# Nanobody edits against a bacterial 3-oxoacyl-(acyl-carrier-protein) reductase

Target, a reductase of fatty acid synthesis: MTHRVALITGGAKGIGRGIALDLAQQQWCVAICYRTSAAEAEETARAIEARGGRALTRRCDVSEPTAAREFAATVEKEWGHIDALINGAGPYHRVNLFDETVAGWNEMFDGNLHPIFYLAQAVAPGMKARKYGRIITFSMANTEQMVSQPDVTAHYIAKAGVLILTRTLAKLLAPHGITVNTISPGFIDSGSAPPEELAGMTKRIPAGYIGTVDDVVAAVRFLLGDDARYVNGANIQISGAWGI

Starting nanobody: QVQLVESGGGSVQAGGSLRLSCAASGNIDDIQIMGWFRQGPGKEREGVASIRVISGRTYYTDSVKGRFTISQDNAKNTIYLQMNSLKPEDTAMYFCAGAEYSIAGALKPEQYDYWGRGTQVTVSS

Modelled complex:
């Protein structure tokens, strides 16, 4: 019996880990990559296996195109196919535009936008051959508003670019039974933010509370399901109505 | 640029023990799983044991469970295979292997990228 196979970038922690564990509960084979945290990736692999899934981990900086292609090739060699590509990796920093360095600027594009292209090129041929695929990208809440972002300029531009790239991939791949959709999280407690920062965010959220990893995972589960086969090129904002 | 060098093979009587060693050198920082394989006369290469380098978790083919133990010494970049209660059917060329990703139960040759030259184990009745 062939199980469903997911490739998840940024799958060792946070939202990516939550997605990995949800798919493991559904008996998927789950491949995750990490840049520096081998111990976190191994712990997530154990958690996947404990839930009945299969786990593959690989050190991979997806901002490097050869590494991204090799990760996809490893997964296809091991399990024969990739049904879902989850582009969960996304570095982030805050710096005023005029204090930003060229290296910091490039890092936001290299880590948030470019890997989607590398991995889509790598996985699309197999998905086309099987007439099936699911690709999920991550933007951020309020990118459709096209507003000024003086302290996260490169990151915001890269995340807005994700919306355009997603729509392009959706249009090109739809004839082959593949859907490509974006999730745009707002304020989500993924375990990395200081508690006082989270408390300050609550006032800004119309829903009155900060979202959880599970709020994002529920949307991913819908998009990966058969019922979402006609949802393509969409952007689903998971923000409690913040950023609209 | 990864090199794997096996040692410790030899001849023993049935019921005896041997300990194989595999020293890894070169660009080994990305090796995430290592394993032992064997190939008997007229047979295909088969997995014996594997170990996930980071966690130390181990996996064994059924025919060696309880008799063979894979272990590692990360300070020496070396893995071992302790083989107890040896049988004539354990006679084979034994190979060390490594790969740059990690997965449970990696006992298939195609899962590995790097291979040693092998060391002969002969078990007489």
């Amino acid at each position: 019996m062939t199980h469903r196979v997911a490739l998840i970038t940024g799958g060792a922690k946070g939202i990516g880990r939550g997605i990995a564990l949800d798919l493991a509960q559904q008996q998927w084979c789950v491949a995750i990559c990490y840049r520096t945290s081998a111990a976190e990736a191994e712990e997530t692999a154990r958690a996947i296996e404990a839930r009945g899934g299969r786990a593959l981990t690989r050190r991979c900086d997806v901002s490097e195109p050869t590494a991204a292609r090799e990760f996809a090739a490893t997964v296809e060699k091991e399990w024969g196919h990739i049904d879902a590509l989850i582009n969960g990796a996304g570095p982030y920093h805050r710096v005023n535009l005029f204090d930003e360095t060229v290296a910091g600027w490039n890092e936001m594009f290299d880590g948030n936008l470019h890997p989607i292209f590398y991995l889509a090129q790598a996985v699309a041929p197999g998905m086309k051959a099987r007439k099936y695929g699911r690709i999920i990208t991550f933007s951020m809440a309020n990118t459709e508003q096209m507003v000024s972002q003086p302290d996260v300029t490169a990151h915001y531009i890269a995340k807005a670019g994700v919306l355009i790239l997603t729509r392009t991939l959706a249009k090109l791949l739809a004839p082959h039974g593949i859907t490509v959709n974006t999730i745009s999280p707002g304020f989500i407690d993924s375990g990395s933010a200081p508690p006082e920062e989270l408390a300050g965010m609550t006032k800004r959220i119309p829903a009155g509370y900060i979202g959880t990893v599970d709020d994002v995972v529920a949307a991913v589960r819908f998009l990966l399901g058969d019922d979402a086969r006609y949802v393509n090129g969409a952007n689903i904002q998971i923000s409690g109505a913040w950023g609209i | 640029q990864v090199q794997l060098v096996e040692s410790g093979g030899g001849s023993v009587q049935a019921g005896g023990s041997l300990r194989l060693s595999c020293a890894a050198s070169g660009n080994i920082d990305d090796i995430q799983i290592m394993g032992w394989f064997r190939q008997g006369p007229g047979k295909e290469r088969e997995g014996v044991a594997s170990i996930r380098v980071i966690s130390g978790r181990t996996y064994y083919t059924d025919s060696v469970k309880g008799r063979f133990t894979i272990s590692q010494d990360n300070a020496k970049n070396t893995i071992y295979l302790q083989m107890n209660s040896l049988k004539p059917e354990d006679t084979a060329m034994y190979f060390c292997a490594g790969a740059e990703y990690s997965i449970a139960g990696a006992l298939k040759p195609e899962q590995y990228d790097y291979w040693g030259r092998g060391t002969q184990v002969t078990v007489s009745s």

The target site combined helical residues, including Ala38, Glu42, Arg46, Glu49, Lys77, Glu78 and Trp79, with strand residues Tyr34 and Ala55 through Arg59. All three nanobody CDR loops contacted it.

Every structure and every verdict on binding came from computational prediction, not measurement. Each trial was compared with the parent, the best design up to that point. Both chains are numbered sequentially, without antibody numbering conventions. Edited residues always belong to the nanobody, and the partners they contact belong to the target.

## 1. Positions 54, 57, 100 and 102

The trial put glutamate in place of Ile54, aspartate in place of Arg57, tyrosine in place of Glu100 and lysine in place of Ser102. In CDR2, Ile54 had packed against Ala38 and Glu42, while Arg57 lay against the like-charged Arg46 and formed a salt bridge with Glu49. In CDR3, Glu100 had paired with Arg58, and Ser102 had made a backbone-to-backbone hydrogen bond with Thr57.

Predicted affinity decreased sharply, and no reliable pose emerged. The new acids may have been repelled by the target's Glu42 and Glu49, but the four effects could not be separated.

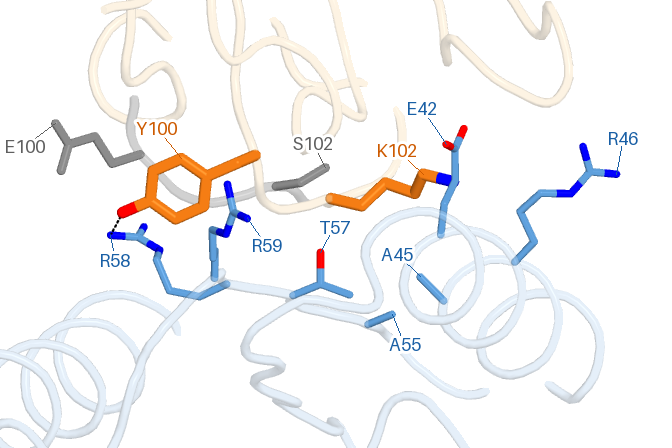
Lysine in place of Ser102 and tyrosine in place of Glu100 near target Glu42, Thr57 and Arg58, with old side chains gray, new ones orange and target residues blue. Only one of the repeated predictions is pictured each time, with dashes for its possible hydrogen bonds; the description keeps to bonds found in a majority of the models.

## 2. Positions 102, 104, 110 and 111

CDR3 received phenylalanine in place of Ser102, valine in place of Ala104, tyrosine in place of Glu110 and leucine in place of Gln111. Ser102 had bonded to the Thr57 backbone, and Ala104 had grazed Glu49 and Ala55. Glu110 had made a backbone hydrogen bond to Lys77, and Gln111 had packed against and hydrogen-bonded to Glu78.

A large decrease in predicted affinity followed, with no dependable placement of the nanobody. Crowding beside the target strand or loss of the Glu78 bond could have contributed.

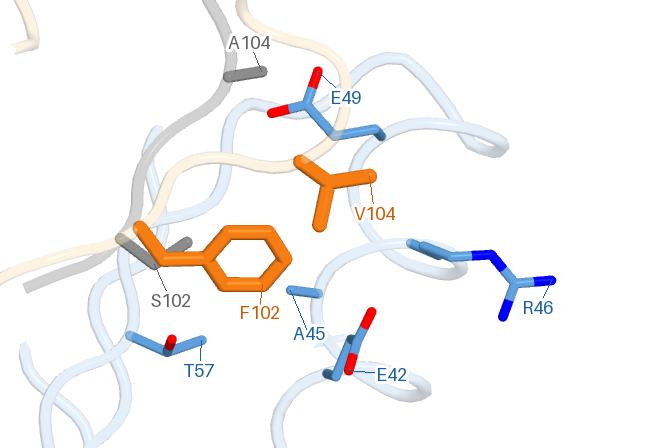
Phenylalanine in place of Ser102 and valine in place of Ala104, with target Glu42, Glu49 and Thr57.

## 3. Position 101

The single edit was serine in place of Tyr101, a CDR3 residue that had packed against Leu56, Arg58 and Thr74 and hydrogen-bonded to Glu78.

Predicted affinity decreased greatly, and the pose became uncertain. Serine kept a hydroxyl but was probably too small to cover this patch.

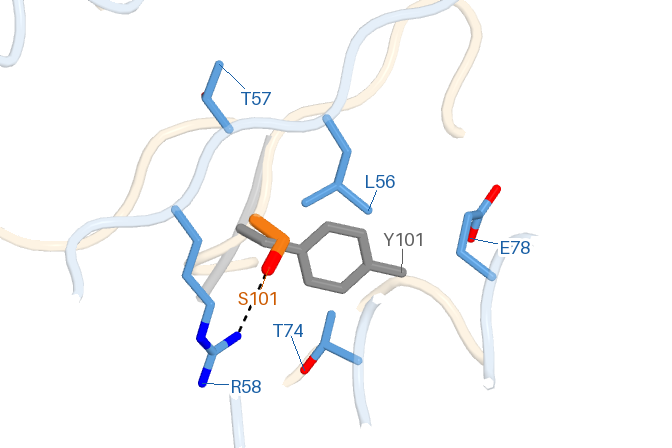
Serine in place of Tyr101, with target Leu56, Arg58, Thr74 and Glu78.

## 4. Positions 29, 101, 103 and 104

The edits were asparagine in place of Asp29, phenylalanine in place of Tyr101, proline in place of Ile103 and threonine in place of Ala104. Asp29, in CDR1, had only brushed Arg59, as Ala104 had Glu49 and Ala55. Tyr101 had covered the Leu56 patch, and Ile103 had rested on Glu78 and Trp79.

The variant showed a steep decrease in predicted affinity and could not be placed with confidence. Proline, which restricts the backbone and lacks an amide hydrogen, may have distorted the loop, although it was not tested alone.

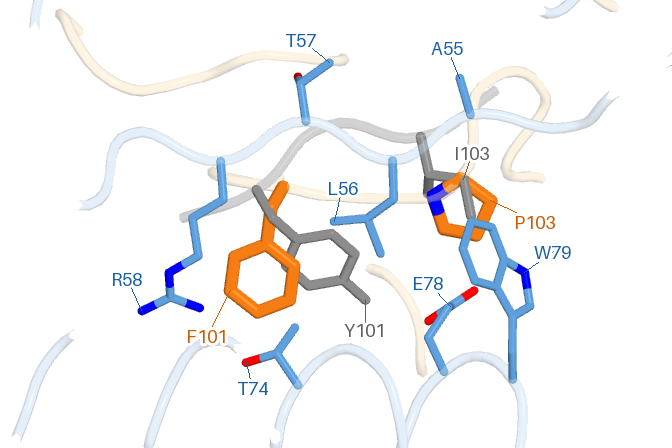
Phenylalanine in place of Tyr101 and proline in place of Ile103, with target Leu56, Arg58, Glu78 and Trp79.

## 5. Position 111

This trial placed aspartate in place of Gln111, which had lain against Glu78 and hydrogen-bonded to it.

Predicted affinity decreased. Asp111 lost both interactions and brought a negative charge close to Glu78, so repulsion was a likely cause. New contacts from the nanobody's Tyr101 to Lys77 and Glu78, and from its Ala104 to Glu49, did not compensate.

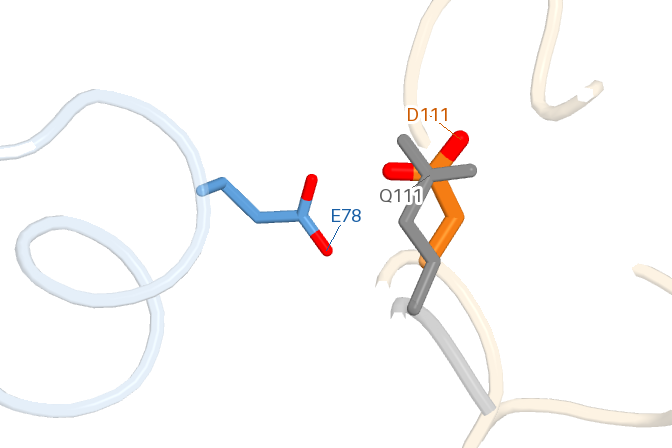
Aspartate in place of Gln111, with target Glu78.

## 6. Positions 32, 100, 101 and 102

The variant carried asparagine in place of Gln32, leucine in place of Glu100, tryptophan in place of Tyr101 and arginine in place of Ser102. Gln32, in CDR1, had hydrogen-bonded to Tyr34. The other three had engaged the strand from Leu56 to Arg58.

The decrease in predicted affinity was large, and no trustworthy pose remained. Two bulkier neighbors may have crowded the strand. This was the third large loss involving a bigger residue at 102, though always alongside other edits.

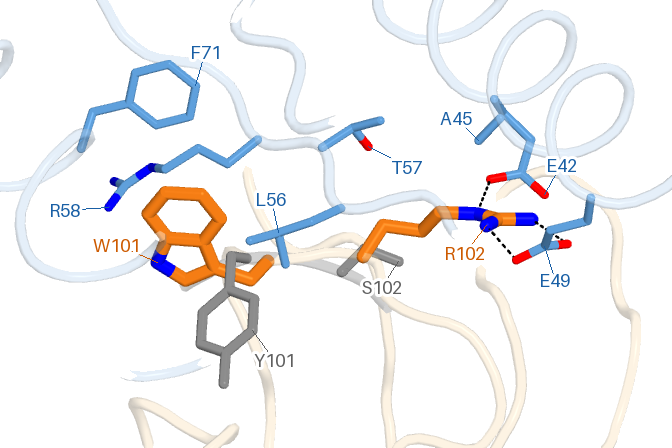
Tryptophan in place of Tyr101 and arginine in place of Ser102, with target Glu42, Leu56, Thr57 and Arg58.

## 7. Position 54

The only edit was valine in place of Ile54, which had packed against the helix at Ala38 and Glu42.

Predicted affinity increased, and this variant became the parent. Val54 touched the same two residues, so the contacts did not explain the gain. A side chain one carbon smaller may have fitted the helix more comfortably.

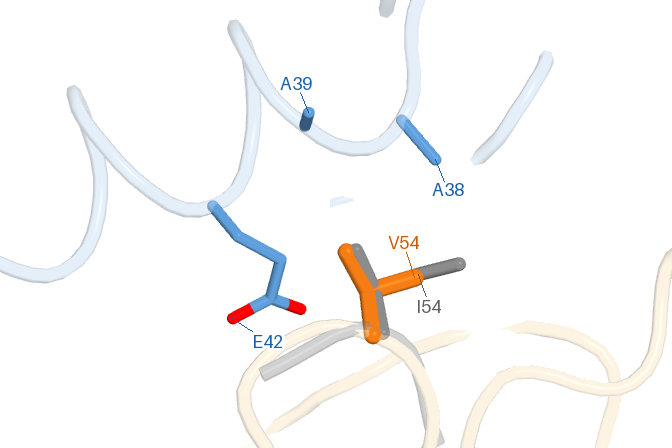
Valine in place of Ile54, with target Ala38, Ala39 and Glu42.

## 8. Positions 30, 54, 55 and 103

The trial combined leucine in place of Asp30, methionine in place of Val54, threonine in place of Ser55 and valine in place of Ile103. Asp30 had formed a salt bridge with Arg59. Val54 had packed on Ala38 and Glu42, Ser55 had skimmed Glu42, and Ile103 had reached Leu56, Glu78 and Trp79.

Together they greatly decreased predicted affinity. Met54 kept the helix contacts and Thr55 packed on Glu42, but Leu30 found no stable partner and Val103 retained only Glu78. The lost salt bridge and reduced hydrophobic packing were both plausible causes.

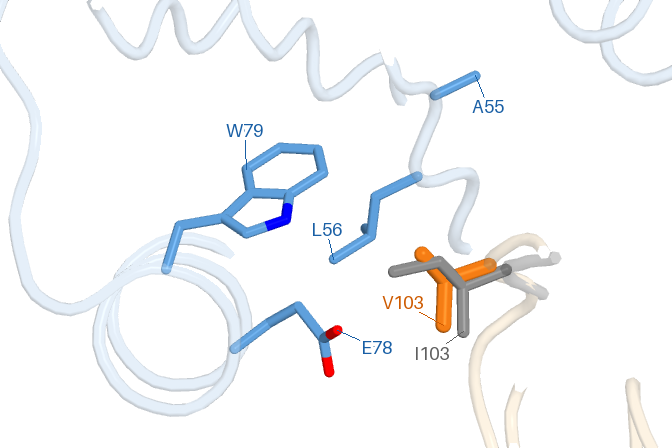
Valine in place of Ile103, with target Leu56, Glu78 and Trp79.

## 9. Positions 52, 54, 55 and 103

The edits were tyrosine in place of Arg52, leucine in place of Val54, alanine in place of Ser55 and proline in place of Ile103. Arg52, in CDR2, had formed salt bridges with Glu42 and Glu49. Val54 and Ser55 had met the same helix, and Ile103 had packed on Leu56, Glu78 and Trp79.

Predicted affinity decreased heavily, leaving the binding mode unresolved. Removing the positive partner of two glutamates was probably costly, but proline at 103 was again a competing explanation.

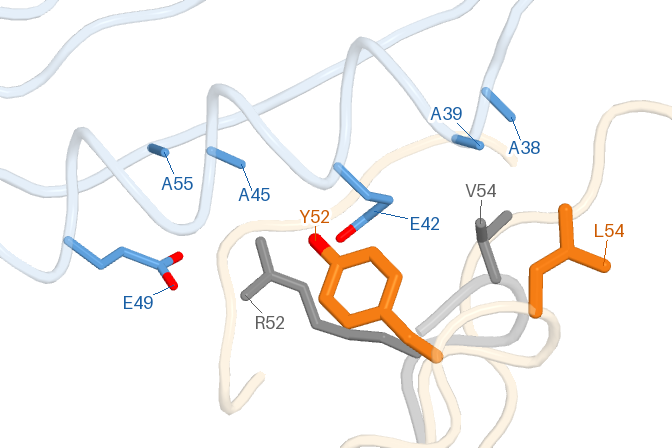
Leucine in place of Val54 and tyrosine in place of Arg52, laid onto the parent's pose near target Ala38, Glu42 and Glu49.

## 10. Position 101

The variant had glycine in place of Tyr101, whose side chain had contacted Leu56, Arg58, Thr74 and Glu78.

A large decrease in predicted affinity resulted, without a credible pose. As with serine, lost packing was the likely reason, and glycine may also have loosened the loop.

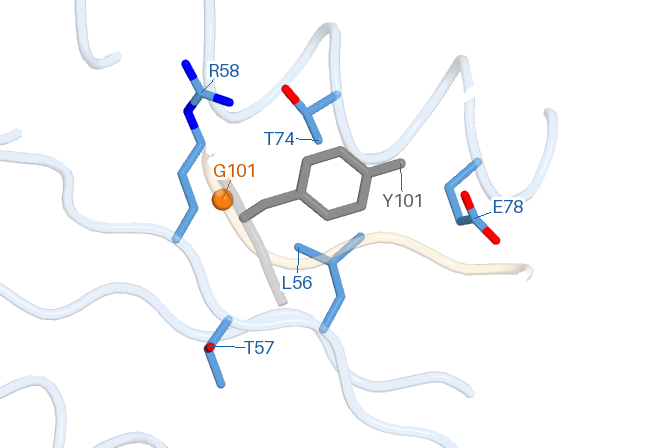
Glycine in place of Tyr101, laid onto the parent's pose near target Leu56, Arg58, Thr74 and Glu78.

## 11. Position 32

The edit was leucine in place of Gln32, the hydrogen-bond partner of Tyr34.

This increased predicted affinity, and Leu32 joined Val54 in the parent. Leucine packed against Tyr34 instead of bonding to it. The aromatic ring apparently suited a nonpolar neighbor, which is cheaper to remove from water than an amide.

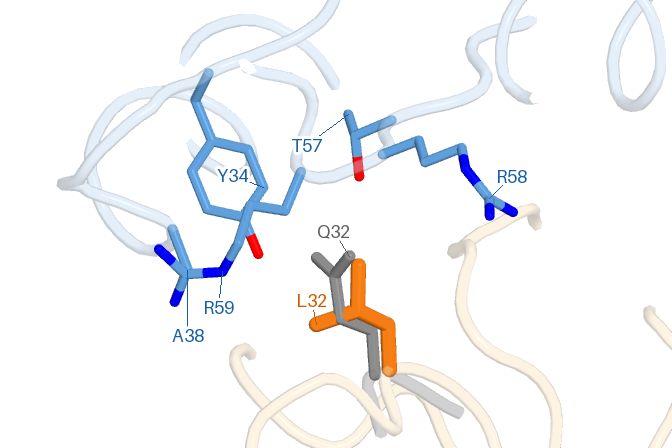
Leucine in place of Gln32, with target Tyr34, Arg58 and Arg59.

## 12. Position 32

This trial put glutamate in place of Leu32, which had packed against Tyr34.

Predicted affinity decreased substantially. Yet Glu32 kept the packing and hydrogen-bonded to both Tyr34 and the Arg59 backbone, while the nanobody's Ser55 gained packing and a hydrogen bond with Glu42. The contacts alone did not account for the loss. Partly burying a charge without a salt bridge may have cost more than these bonds returned.

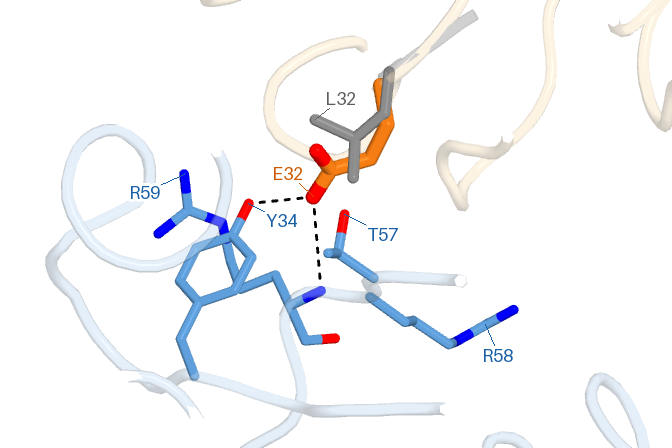
Glutamate in place of Leu32, with target Tyr34 and Arg59.

## 13. Positions 33, 57, 101 and 110

The variant carried threonine in place of Ile33, isoleucine in place of Arg57, isoleucine in place of Tyr101 and phenylalanine in place of Glu110. Ile33 had made no persistent target contact, and Arg57 had paired with Glu49 while sitting near Arg46. Tyr101 had covered Leu56, Arg58 and Thr74 and bonded to Glu78. Glu110 had made a backbone hydrogen bond to Lys77.

Predicted affinity increased, and all four edits passed into the parent. Thr33 still lacked a steady contact. Ile57 packed on Arg46, giving up the salt bridge but removing the like-charge pairing. Ile101 kept Leu56 and Arg58, and the nanobody's Ile103 also packed on Leu56. Phe110 preserved the backbone bond and lay against Lys77 and Glu78.

Nonpolar groups can pack along the carbon stems of charged side chains, which may explain the gain, though no edit could be credited individually. The tyrosine ring and hydroxyl at 101 were evidently dispensable in this combination.

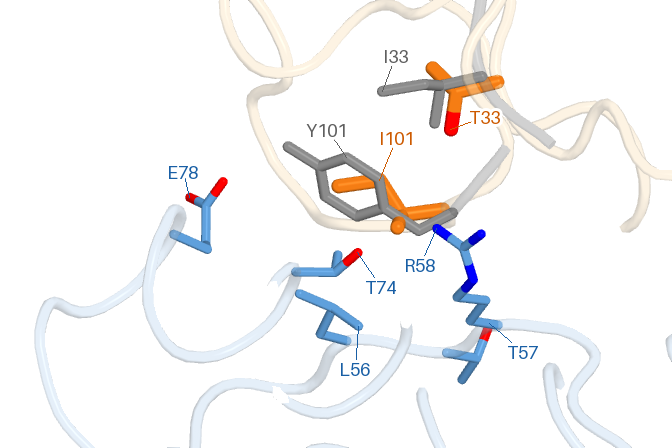
Isoleucine in place of Tyr101 and threonine in place of Ile33, with target Leu56, Arg58, Thr74 and Glu78.

## 14. Positions 32, 54, 57 and 101

The edits were glutamine in place of Leu32, isoleucine in place of Val54, arginine in place of Ile57 and phenylalanine in place of Ile101. Leu32 had packed on Tyr34, Val54 on Ala38, Ala39 and Glu42, Ile57 on Arg46, and Ile101 on Leu56 and Arg58.

The result was a large decrease in predicted affinity. Gln32 bonded to Tyr34 and touched Arg58, Ile54 lost Ala39, and Phe101 added Thr74. Arg57 formed salt bridges with Glu42 and Glu49 but again lay against Arg46. Undoing the individually favorable edits at 32 and 54 probably contributed, as may the renewed repulsion.

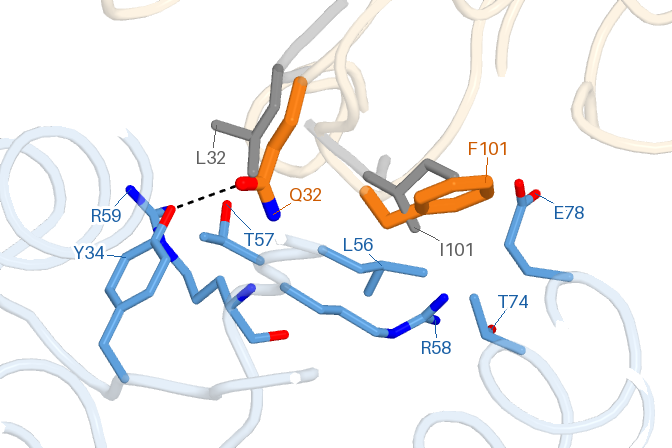
Phenylalanine in place of Ile101 and glutamine in place of Leu32, with target Tyr34, Leu56, Arg58 and Thr74.

## 15. Position 100

The single edit was tyrosine in place of Glu100, the salt-bridge partner of Arg58.

Predicted affinity was essentially unchanged, and the parent was retained. Tyr100 packed against Arg58, suggesting that an aromatic contact could substitute for the charge pair.

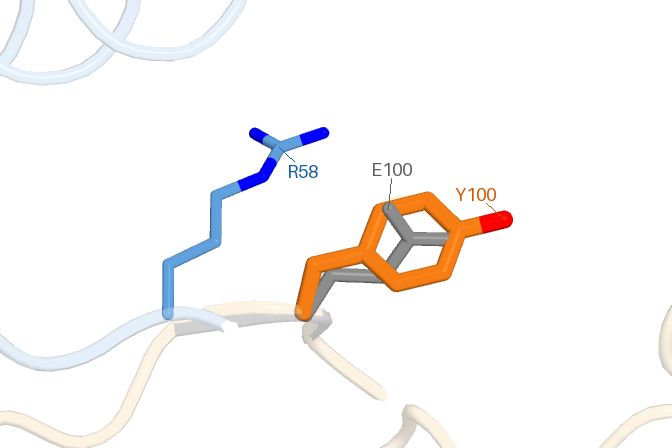
Tyrosine in place of Glu100, with target Arg58.

## 16. Position 55

The trial put histidine in place of Ser55, which had packed against and hydrogen-bonded to Glu42.

Predicted affinity stayed about level, so the edit was not carried forward. His55 spread across Glu42, Glu43 and Arg46, but the hydrogen bond disappeared and the nanobody's Val54 lost contact with Ala38. These changes may have cancelled out.

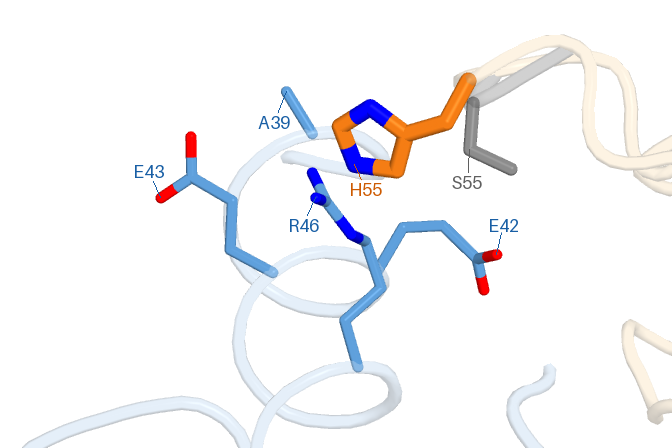
Histidine in place of Ser55, with target Glu42, Glu43 and Arg46.

## The final design and the target's preferences

The best design came from trial 13: QVQLVESGGGSVQAGGSLRLSCAASGNIDDILTMGWFRQGPGKEREGVASIRVVSGITYYTDSVKGRFTISQDNAKNTIYLQMNSLKPEDTAMYFCAGAEISIAGALKPFQYDYWGRGTQVTVSS

It differed from the start at Leu32, Thr33, Val54, Ile57, Ile101 and Phe110. Its predicted affinity was far higher, and its interface was modelled with confidence.

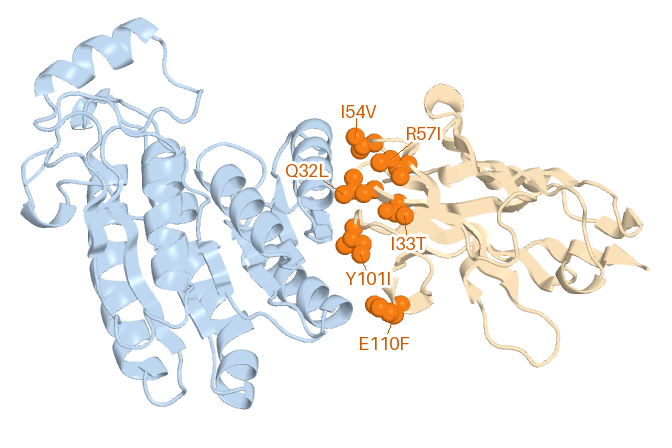
The final complex, with the target pale blue, the nanobody pale orange and side chains that differ from the start as orange spheres.

Single edits gave the clearest evidence. The predictions favored leucine at nanobody position 32 against Tyr34, compact valine at 54 against the Ala38 helix, and neutral glutamine at 111 beside Glu78. Position 101 appeared to need hydrophobic bulk over Leu56 and Arg58, supplied by tyrosine or isoleucine. Position 100 accepted glutamate or tyrosine, and position 55 serine or histidine.

Combined edits gave weaker support for Ile57 against Arg46, Phe110 against Lys77 and Glu78, and Ile103 against Leu56, Glu78 and Trp79. They also favored keeping Asp30 paired with Arg59, Arg52 paired with Glu42 and Glu49, and a small serine at 102, whose backbone bonded to Thr57.

The predictions argued against acids at 32 and 111 and against serine or glycine at 101. Less certainly, they disfavored bulk at 102 and proline at 103. Overall, they favored well-fitted nonpolar side chains around a few retained charge pairs, and additional hydrogen bonds did not reliably help.